Designing an antibody against a bacterial carrier domain

The antibody covers a largely helical surface of the target, where leucines and a phenylalanine lie among charged side chains, with an acidic loop alongside. The target is a carrier domain-containing protein from Pseudomonadota, and the sequence may be one domain of it.

Target: MSARELWLKQALSELLEVDAAQISVTQTFAEQGVDSLIGLRLTRKLEDALGVEVDLEWLFDHPSIHALAQFLDSRFGALDATPSRMDHQRRIDA

Starting antibody Fv: VH: EVQLQESGPSLVKPSQTLSLTCSVTGDSSKYGLVNWIRKFPGNKLEYMGYIIYAGQTYYNPSLKSRISITRDTSKNQYYLQLNSVTTEDTATYYCARTGRSSVLGYWGQGTTLTVSS VL: DVLMTQTPLSLPVSLGDQASISCRSSQSLLDSGGNNYLEWYLQKPGQSPKLLIYKASNRASGVPDRFSGSGSGTDFTLKISRVEAEDLGVYYCFQDLKKPFTFGAGTKLELK

Predicted starting complex, target first:
Amino acid sequence: MSARELWLKQALSELLEVDAAQISVTQTFAEQGVDSLIGLRLTRKLEDALGVEVDLEWLFDHPSIHALAQFLDSRFGALDATPSRMDHQRRIDA
Amino acid sequence: EVQLQESGPSLVKPSQTLSLTCSVTGDSSKYGLVNWIRKFPGNKLEYMGYIIYAGQTYYNPSLKSRISITRDTSKNQYYLQLNSVTTEDTATYYCARTGRSSVLGYWGQGTTLTVSS
Amino acid sequence: DVLMTQTPLSLPVSLGDQASISCRSSQSLLDSGGNNYLEWYLQKPGQSPKLLIYKASNRASGVPDRFSGSGSGTDFTLKISRVEAEDLGVYYCFQDLKKPFTFGAGTKLELK
């Protein structure tokens, strides 16, 4: 499981108020009870982490944690398992 | 800059359907929710519902049997229909789009609609 | 539905006064991440509502620091430290935690 997938899984755990273990990275957001409001809140968490505007449509174009994580990594670079200050800067600028 | 503008008739007869258009200019509307809100005489606000770019909707249960929200992404326009109106539907109608800090970050100017015989 | 109770409904002031507006919600607006989904809007005469405060206490861009929001859970307060003429209008609290999103009834800030 990638660091991006883990981050998304934990963010959704908080938003859905369920254990992270109950969240699938391959099932769709809709199959797991993510509606447009929860999706919007996920984009807000992503905006805070990335420092850029995040379109709600990304969740529809990439409708699972796995698909969305691949998109985010391709656009902003992969997260490292060990965070660094330079990683944060680089991902924001990408 | 993101701008929203409501348009439509100012007068509708009871039992008819009101139909309003929200035209969005500036940035892409893919960011979040496009919401409809109305303000009654006496300054009370009611949240009516939203649509997203992909077409998924939410309607306030108080209006669910009467409300429809649709969009045309090629025109960047969003449409409100409210069926079977009564004088209690007389209000100023606003569309609003999600901004970075809130669900209702950008508002249109509003359009006043009177339901009267 | 989450009921939003604003008090007072009318608040007559003199310019330079401190003003305080209360908003109480029927359910907690605090999520498990520690955010309060409570916003304050001002609608000036002839204008659309504009965001003043988001997440209970954060000022929106361009909002003067004489506006401050506080509170958590079910009890929230908007304060204006020194009222100016441009602050007159109707203030609304708003919650977007639970659907349907709901507004308070409004507080009209007006000159005595």
């Amino acid at each position: 499981m990638s660091a991006r997938e883990l981050w998304l899984k934990q963010a959704l755990s908080e938003l859905l108020e369920v254990d992270a273990a109950q969240i699938s990275v391959t099932q769709t957001f809709a199959e797991q009870g993510v509606d447009s409001l929860i999706g919007l809140r996920l984009t807000r968490k992503l905006e805070d982490a990335l420092g850029v505007e995040v379109d709600l449509e990304w969740l529809f174009d990439h409708p699972s944690i796995h698909a969305l994580a691949q998109f985010l990594d391709s656009r902003f670079g992969a997260l490292d398992a060990t965070p660094s200050r330079m990683d944060h800067q680089r991902r924001i600028d990408a | 800059e993101v701008q929203l503008q409501e348009s439509g008739p100012s007068l509708v007869k009871p039992s008819q359907t009101l139909s309003l258009t929200c035209s969005v200019t500036g940035d892409s509307s893919k960011y979040g929710l496009v919401n409809w809100i109305r303000k009654f005489p006496g300054n009370k606000l009611e949240y009516m519902g939203y649509i997203i770019y992909a077409g998924q909707t939410y309607y306030n249960p108080s209006l669910k049997s009467r409300i429809s929200i649709t969009r045309d992404t090629s025109k960047n326009q969003y449409y409100l229909q409210l069926n079977s109106v009564t004088t209690e539907d007389t209000a100023t109608y606003y569309c609003a789009r999600t901004g970075r800090s809130s669900v209702l970050g950008y508002w249109g100017q509003g359009t006043t609609l009177t339901v009267s015989s | 539905d989450v009921l939003m109770t604003q008090t007072p409904l009318s608040l007559p002031v003199s310019l330079g006064d401190q003003a305080s507006i209360s908003c109480r919600s029927s359910q907690s607006l605090l999520d498990s991440g520690g955010n309060n989904y409570l916003e304050w809007y001002l609608q000036k005469p002839g204008q659309s509502p504009k965001l003043l405060i988001y997440k209970a206490s954060n000022r929106a861009s361009g909002v003067p620091d004489r506006f401050s929001g506080s509170g958590s859970g079910t009890d929230f307060t908007l304060k204006i430290s020194r009222v100016e003429a441009e602050d007159l209008g109707v203030y609304y609290c708003f919650q977007d935690l639970k659907k349907p999103f709901t507004f308070g009834a409004g507080t009209k800030l007006e000159l005595k």

All structures and outcomes here are computer predictions of binding, and none is measured. Antibody residues are marked HC for heavy chain or LC for light chain, and unmarked residues belong to the target. Numbering is sequential along each chain. Each design is built on and compared with the reference, the best design so far.

The first design changes HC isoleucine 52 to threonine in CDR-H2, where the isoleucine rests against the target's Leu56 and Phe60. Predicted affinity is far lower, and no reliable binding pose emerges. A smaller, polar side chain probably covers this hydrophobic patch poorly.

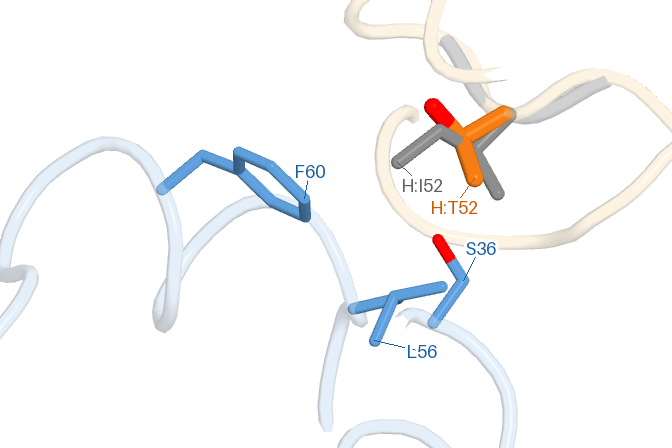
HC isoleucine 52 to threonine, overlaid on the earlier pose near Ser36, Leu56 and Phe60, with the old side chain gray, the new one orange and the target blue. Each close-up shows one of several predicted models, with close polar atoms joined by dashes; the text goes by what most predictions agree on, which may be fewer bonds.

In the same loop, HC glutamine 56 to isoleucine replaces a residue that hydrogen bonds to Ser36, including its backbone. Predicted affinity is higher, and this design becomes the reference. HC Ile56 gives up those bonds and packs against Phe60. Burying an aromatic surface seems worth more here than polar bonds that water can also supply.

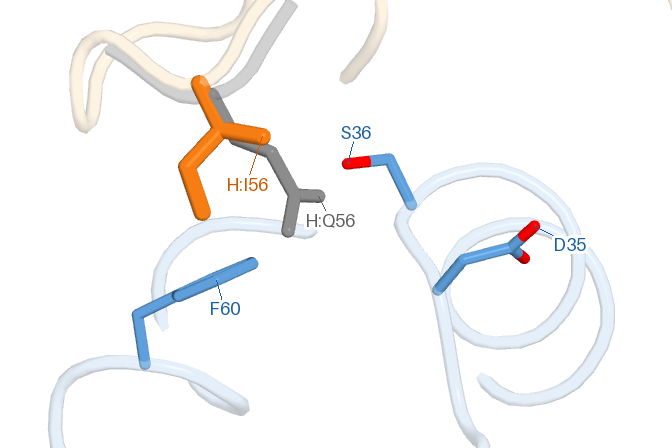
HC glutamine 56 to isoleucine, with Asp35, Ser36 and Phe60.

HC tyrosine 53 to glycine removes a CDR-H2 ring that lies against Glu57. The result is much lower predicted affinity, with the antibody's placement uncertain. Glycine offers no side chain to pack and may also loosen the loop.

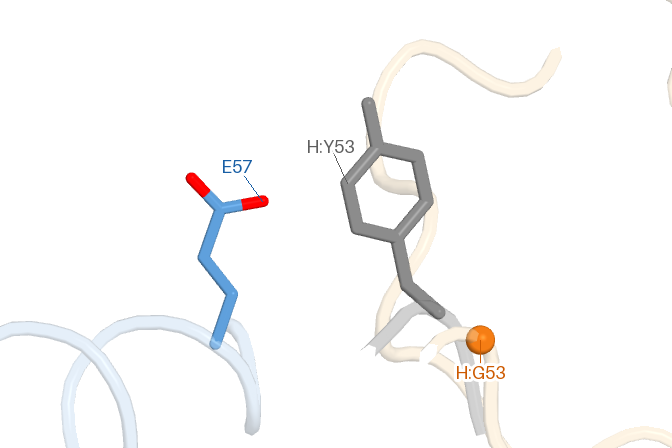
HC tyrosine 53 to glycine, with Glu57.

In CDR-H3, HC serine 102 to aspartate alters a residue that only grazes Arg44. Predicted affinity falls. The aspartate makes a backbone hydrogen bond to Arg44 but no salt bridge, while HC Thr98 loses its packing on Leu40. The new charge may disturb the loop without finding a partner.

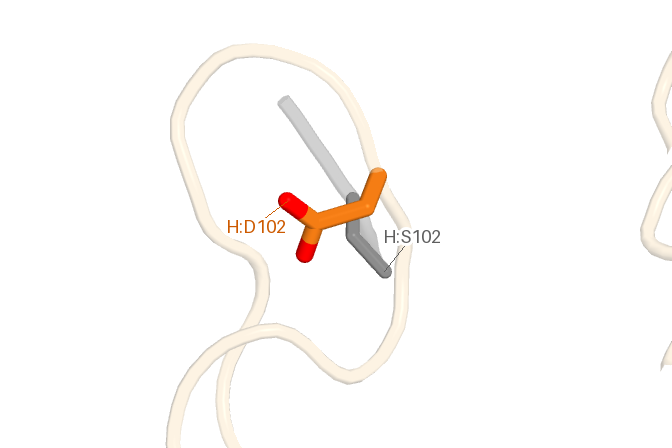
HC serine 102 to aspartate.

The next design pairs HC lysine 30 to glutamate with HC arginine 100 to lysine. In CDR-H1, the lysine packs against Asp55 and Glu57, and its backbone bonds to those of Leu56 and Glu57. In CDR-H3, the arginine forms a salt bridge with Glu47 and hydrogen bonds to Glu47 and Arg44. Predicted affinity drops sharply, and the pose is unreliable. Glutamate among acidic neighbours is a plausible cause, though the two effects cannot be separated.

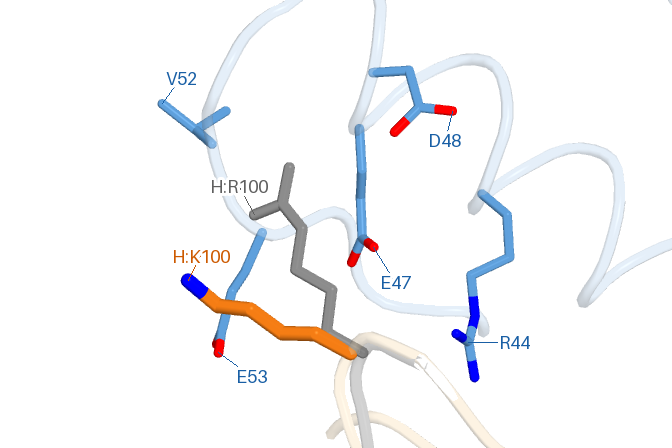
HC arginine 100 to lysine, overlaid on the earlier pose near Arg44, Glu47 and Asp48.

HC tyrosine 50 to serine shrinks a CDR-H2 residue that sits against Ser36. Predicted affinity is far below that of the reference, and no dependable pose is found. Serine keeps a hydroxyl but presumably cannot fill the space of the ring.

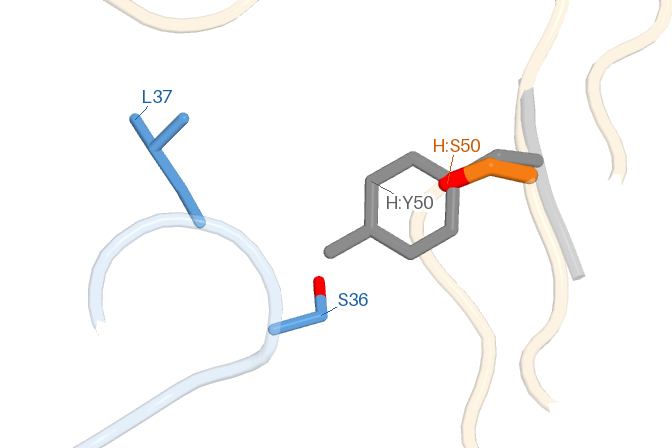
HC tyrosine 50 to serine, with Ser36 and Leu37.

HC tyrosine 31 to leucine changes a CDR-H1 residue that hydrogen bonds to Glu47, packs against Glu47, Glu53 and Val54, and pairs its backbone with that of Leu56. This design has much lower predicted affinity. Leucine keeps the backbone bond and touches Glu53 and Asp55, but loses Glu47 and Val54. It probably lacks the reach and polar tip that this site favors.

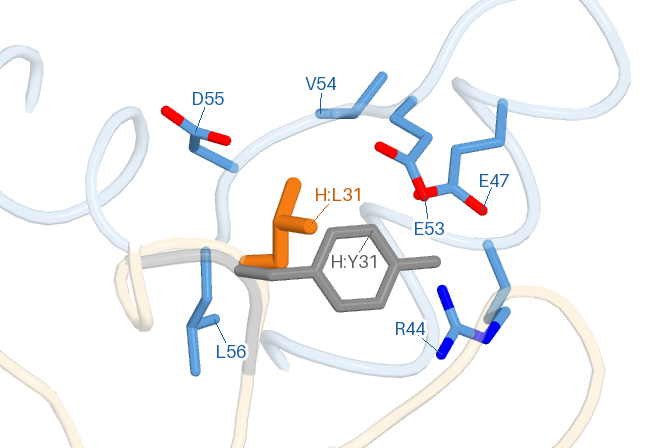
HC tyrosine 31 to leucine, with Glu47, Glu53, Val54, Asp55 and Leu56.

In CDR-L3, LC aspartate 96 to methionine replaces a residue whose backbone bonds to Arg41. Predicted affinity falls steeply. Methionine keeps that bond and adds packing on Leu37, and HC Ile52 gains contact with Ser36. However, HC Lys30 loses its backbone bonds and its packing on Asp55, suggesting that the local gain shifts the whole antibody.

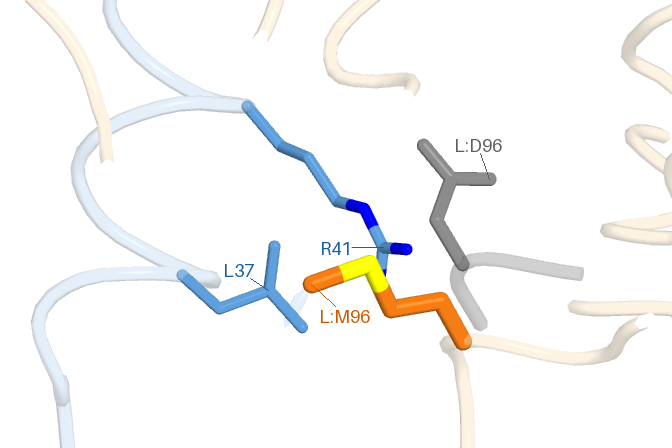
LC aspartate 96 to methionine, with Leu37 and Arg41.

Another design combines HC serine 28 to alanine with HC tyrosine 31 to lysine, both in CDR-H1. The serine brushes Asp55, while the tyrosine spans Glu47, Glu53, Val54 and Leu56. Predicted affinity is far lower. Alanine has no lasting contact, lysine only skims Asp55, Leu56 and Glu57, and HC Ala54 comes away from Phe60. Losing the tyrosine is the likelier cause, although this pair does not isolate it.

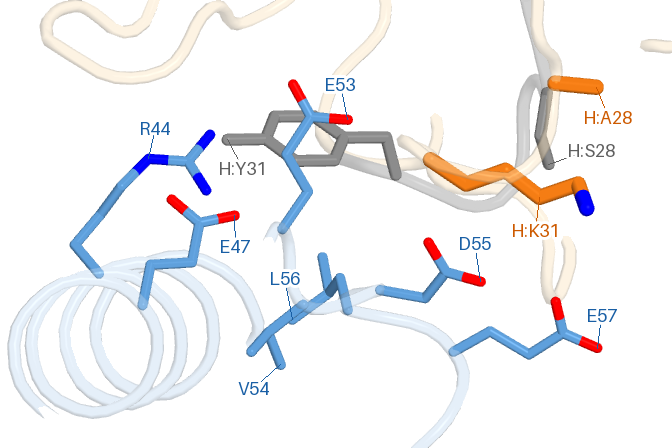
HC serine 28 to alanine and HC tyrosine 31 to lysine, with Glu47 and the stretch from Glu53 to Glu57.

HC lysine 30 to tyrosine puts a ring where the lysine lies against Asp55 and Glu57 and pairs with the target's backbone. Predicted affinity is much lower, with no trustworthy pose. Together with the earlier glutamate, this suggests that a flexible, positive side chain suits these acidic neighbours.

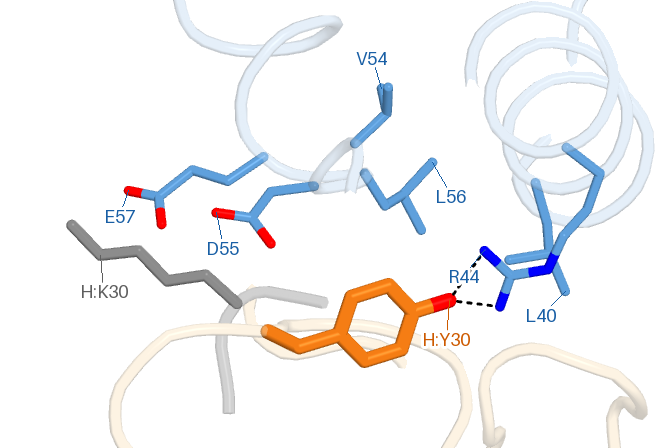
HC lysine 30 to tyrosine, with Asp55, Leu56 and Glu57.

HC tyrosine 31 to methionine places a flexible chain at the site between Glu47, Glu53 and Val54. Predicted affinity is lower. Only the backbone bond to Leu56 remains. Like leucine and lysine, methionine seems unable to reproduce the tyrosine's combination of broad packing and a hydrogen bond to Glu47.

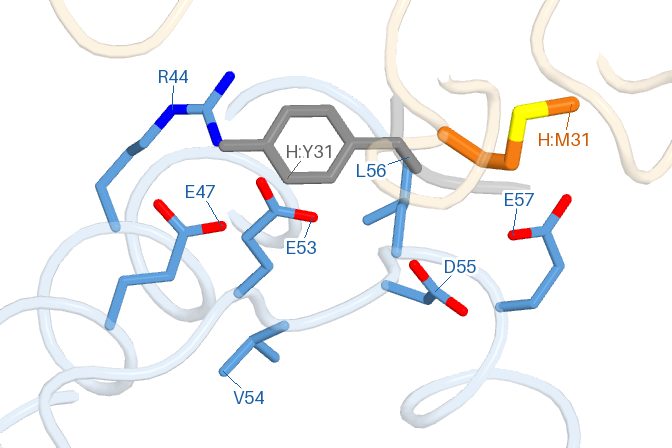
HC tyrosine 31 to methionine, with Glu47, Glu53, Val54 and Leu56.

HC arginine 100 to tryptophan comes together with LC serine 32 to tyrosine, in CDR-L1. The arginine bonds to Glu47 and Arg44, and the serine touches Glu17. The pair lowers predicted affinity. Tryptophan spreads over Glu47, Gly51, Val52 and Glu53, while tyrosine keeps the Glu17 contact. The added packing may not repay the lost salt bridge, but either replacement could be responsible.

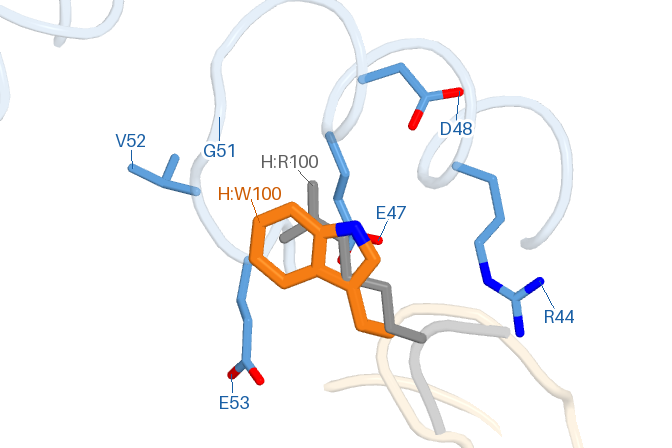
HC arginine 100 to tryptophan, with Arg44, Glu47, Gly51, Val52 and Glu53.

In CDR-H2, HC alanine 54 to arginine lengthens a residue that touches Phe60 and bonds to Glu57 through its backbone. Predicted affinity rises, making this the new reference, with HC Ile56 retained. Arginine keeps both interactions and adds salt bridges to Glu57 and Asp61. The gain probably comes from reaching these acids without sacrificing the existing fit.

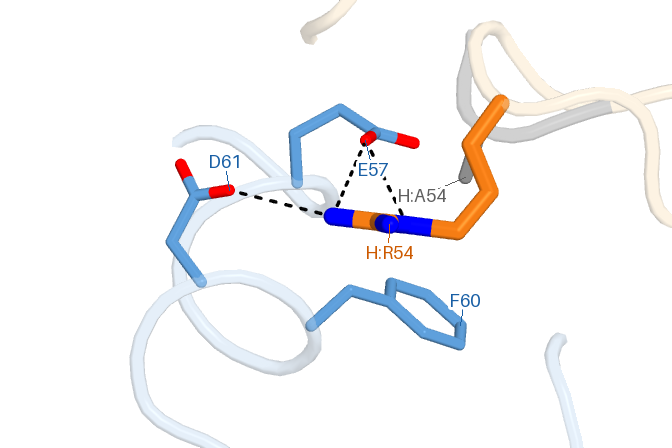
HC alanine 54 to arginine, with Glu57, Phe60 and Asp61.

HC tyrosine 53 to phenylalanine removes the hydroxyl from the ring lying against Glu57. Predicted affinity is essentially unchanged, and the reference keeps its tyrosine. Phenylalanine packs on the same residue. Read beside the glycine result, this suggests that the ring matters and the hydroxyl is dispensable.

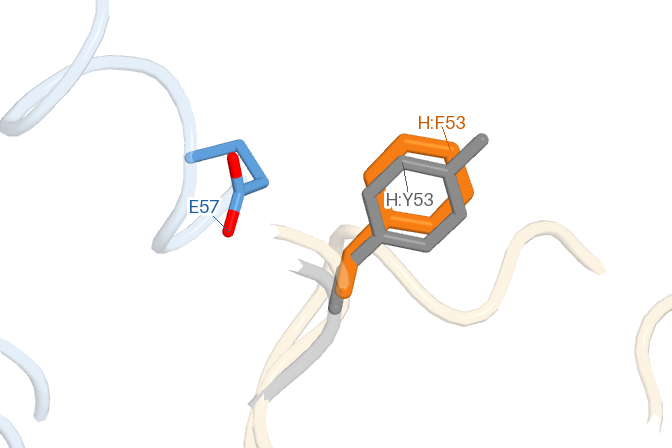
HC tyrosine 53 to phenylalanine, with Glu57.

HC leucine 33 to phenylalanine, in CDR-H1, is paired with LC aspartate 31 to proline, in CDR-L1. The leucine packs on Leu40, and the aspartate only brushes Glu17. Predicted affinity is higher, so both replacements enter the reference. Phenylalanine reaches Ser36, Leu37 and Leu56 as well as Leu40. Proline stays at the margin, and LC Ser32 loses its contacts with Glu14 and Glu17. Fuller hydrophobic packing is an appealing explanation, but removing a negative charge near Glu17 could also contribute.

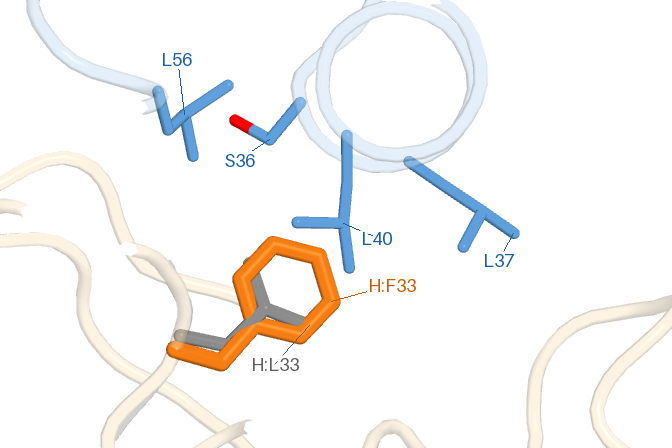
HC leucine 33 to phenylalanine, with Ser36, Leu37, Leu40 and Leu56.

HC glycine 32 to valine adds a branched side chain in CDR-H1, where glycine lightly touches Leu40 and Leu56. Predicted affinity is far lower. Valine makes no stable target contact, and although HC Tyr31 picks up Asp55, HC Lys30 loses that contact and its backbone bonds. The loop may need glycine's small size or backbone freedom to lie against the target.

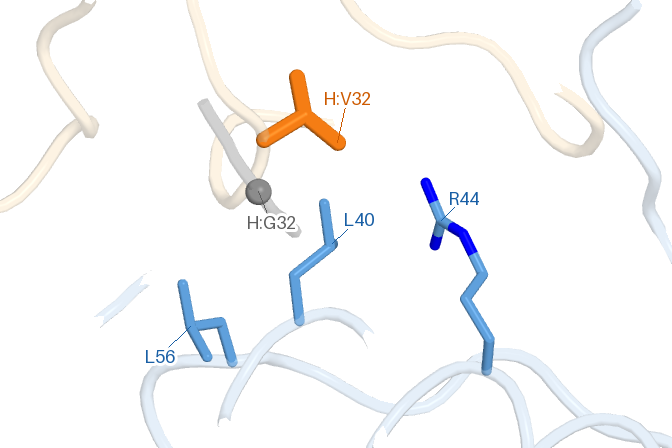
HC glycine 32 to valine, with Leu40, Arg44 and Leu56.

The best design overall carries HC Phe33, HC Arg54, HC Ile56 and LC Pro31. Its predicted affinity is far higher than that of the starting antibody, and its interface is modelled with confidence.

Final antibody Fv: VH: EVQLQESGPSLVKPSQTLSLTCSVTGDSSKYGFVNWIRKFPGNKLEYMGYIIYRGITYYNPSLKSRISITRDTSKNQYYLQLNSVTTEDTATYYCARTGRSSVLGYWGQGTTLTVSS VL: DVLMTQTPLSLPVSLGDQASISCRSSQSLLPSGGNNYLEWYLQKPGQSPKLLIYKASNRASGVPDRFSGSGSGTDFTLKISRVEAEDLGVYYCFQDLKKPFTFGAGTKLELK

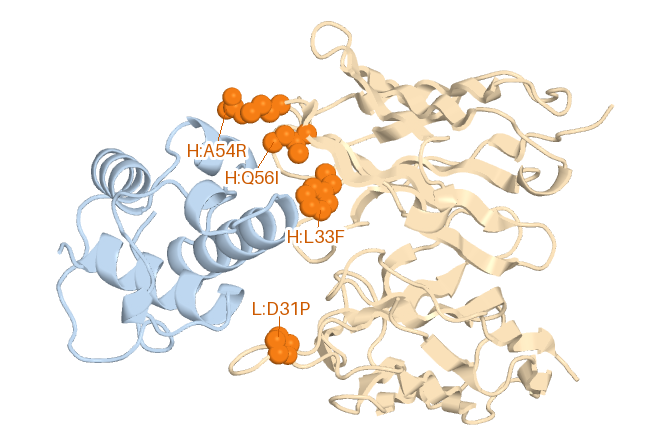
The final complex, with the target pale blue, the antibody pale orange and side chains that differ from the start as orange spheres.

The predictions favor a binder that covers the target's Leu37, Leu40, Leu56 and Phe60 with substantial nonpolar side chains, here HC Phe33, HC Ile52 and HC Ile56. They favor aromatic rings at HC positions 50 and 53, against Ser36 and Glu57, and tyrosine at HC position 31, reaching Glu47. Long, positive side chains suit the acidic rim, with HC Lys30 beside Asp55 and Glu57, HC Arg54 at Glu57 and Asp61 and, less certainly, HC Arg100 at Glu47 and Asp48. CDR-L3 holds Asp35, Leu37 and Arg41, with aspartate preferred over methionine at LC position 96.

The changes to avoid are shrinking the packing residues, adding negative charge at HC position 102 or probably 30, and adding bulk at HC Gly32. In these predictions, a new local contact does not make up for losing the backbone pairing between CDR-H1 and the target's Leu56 and Glu57.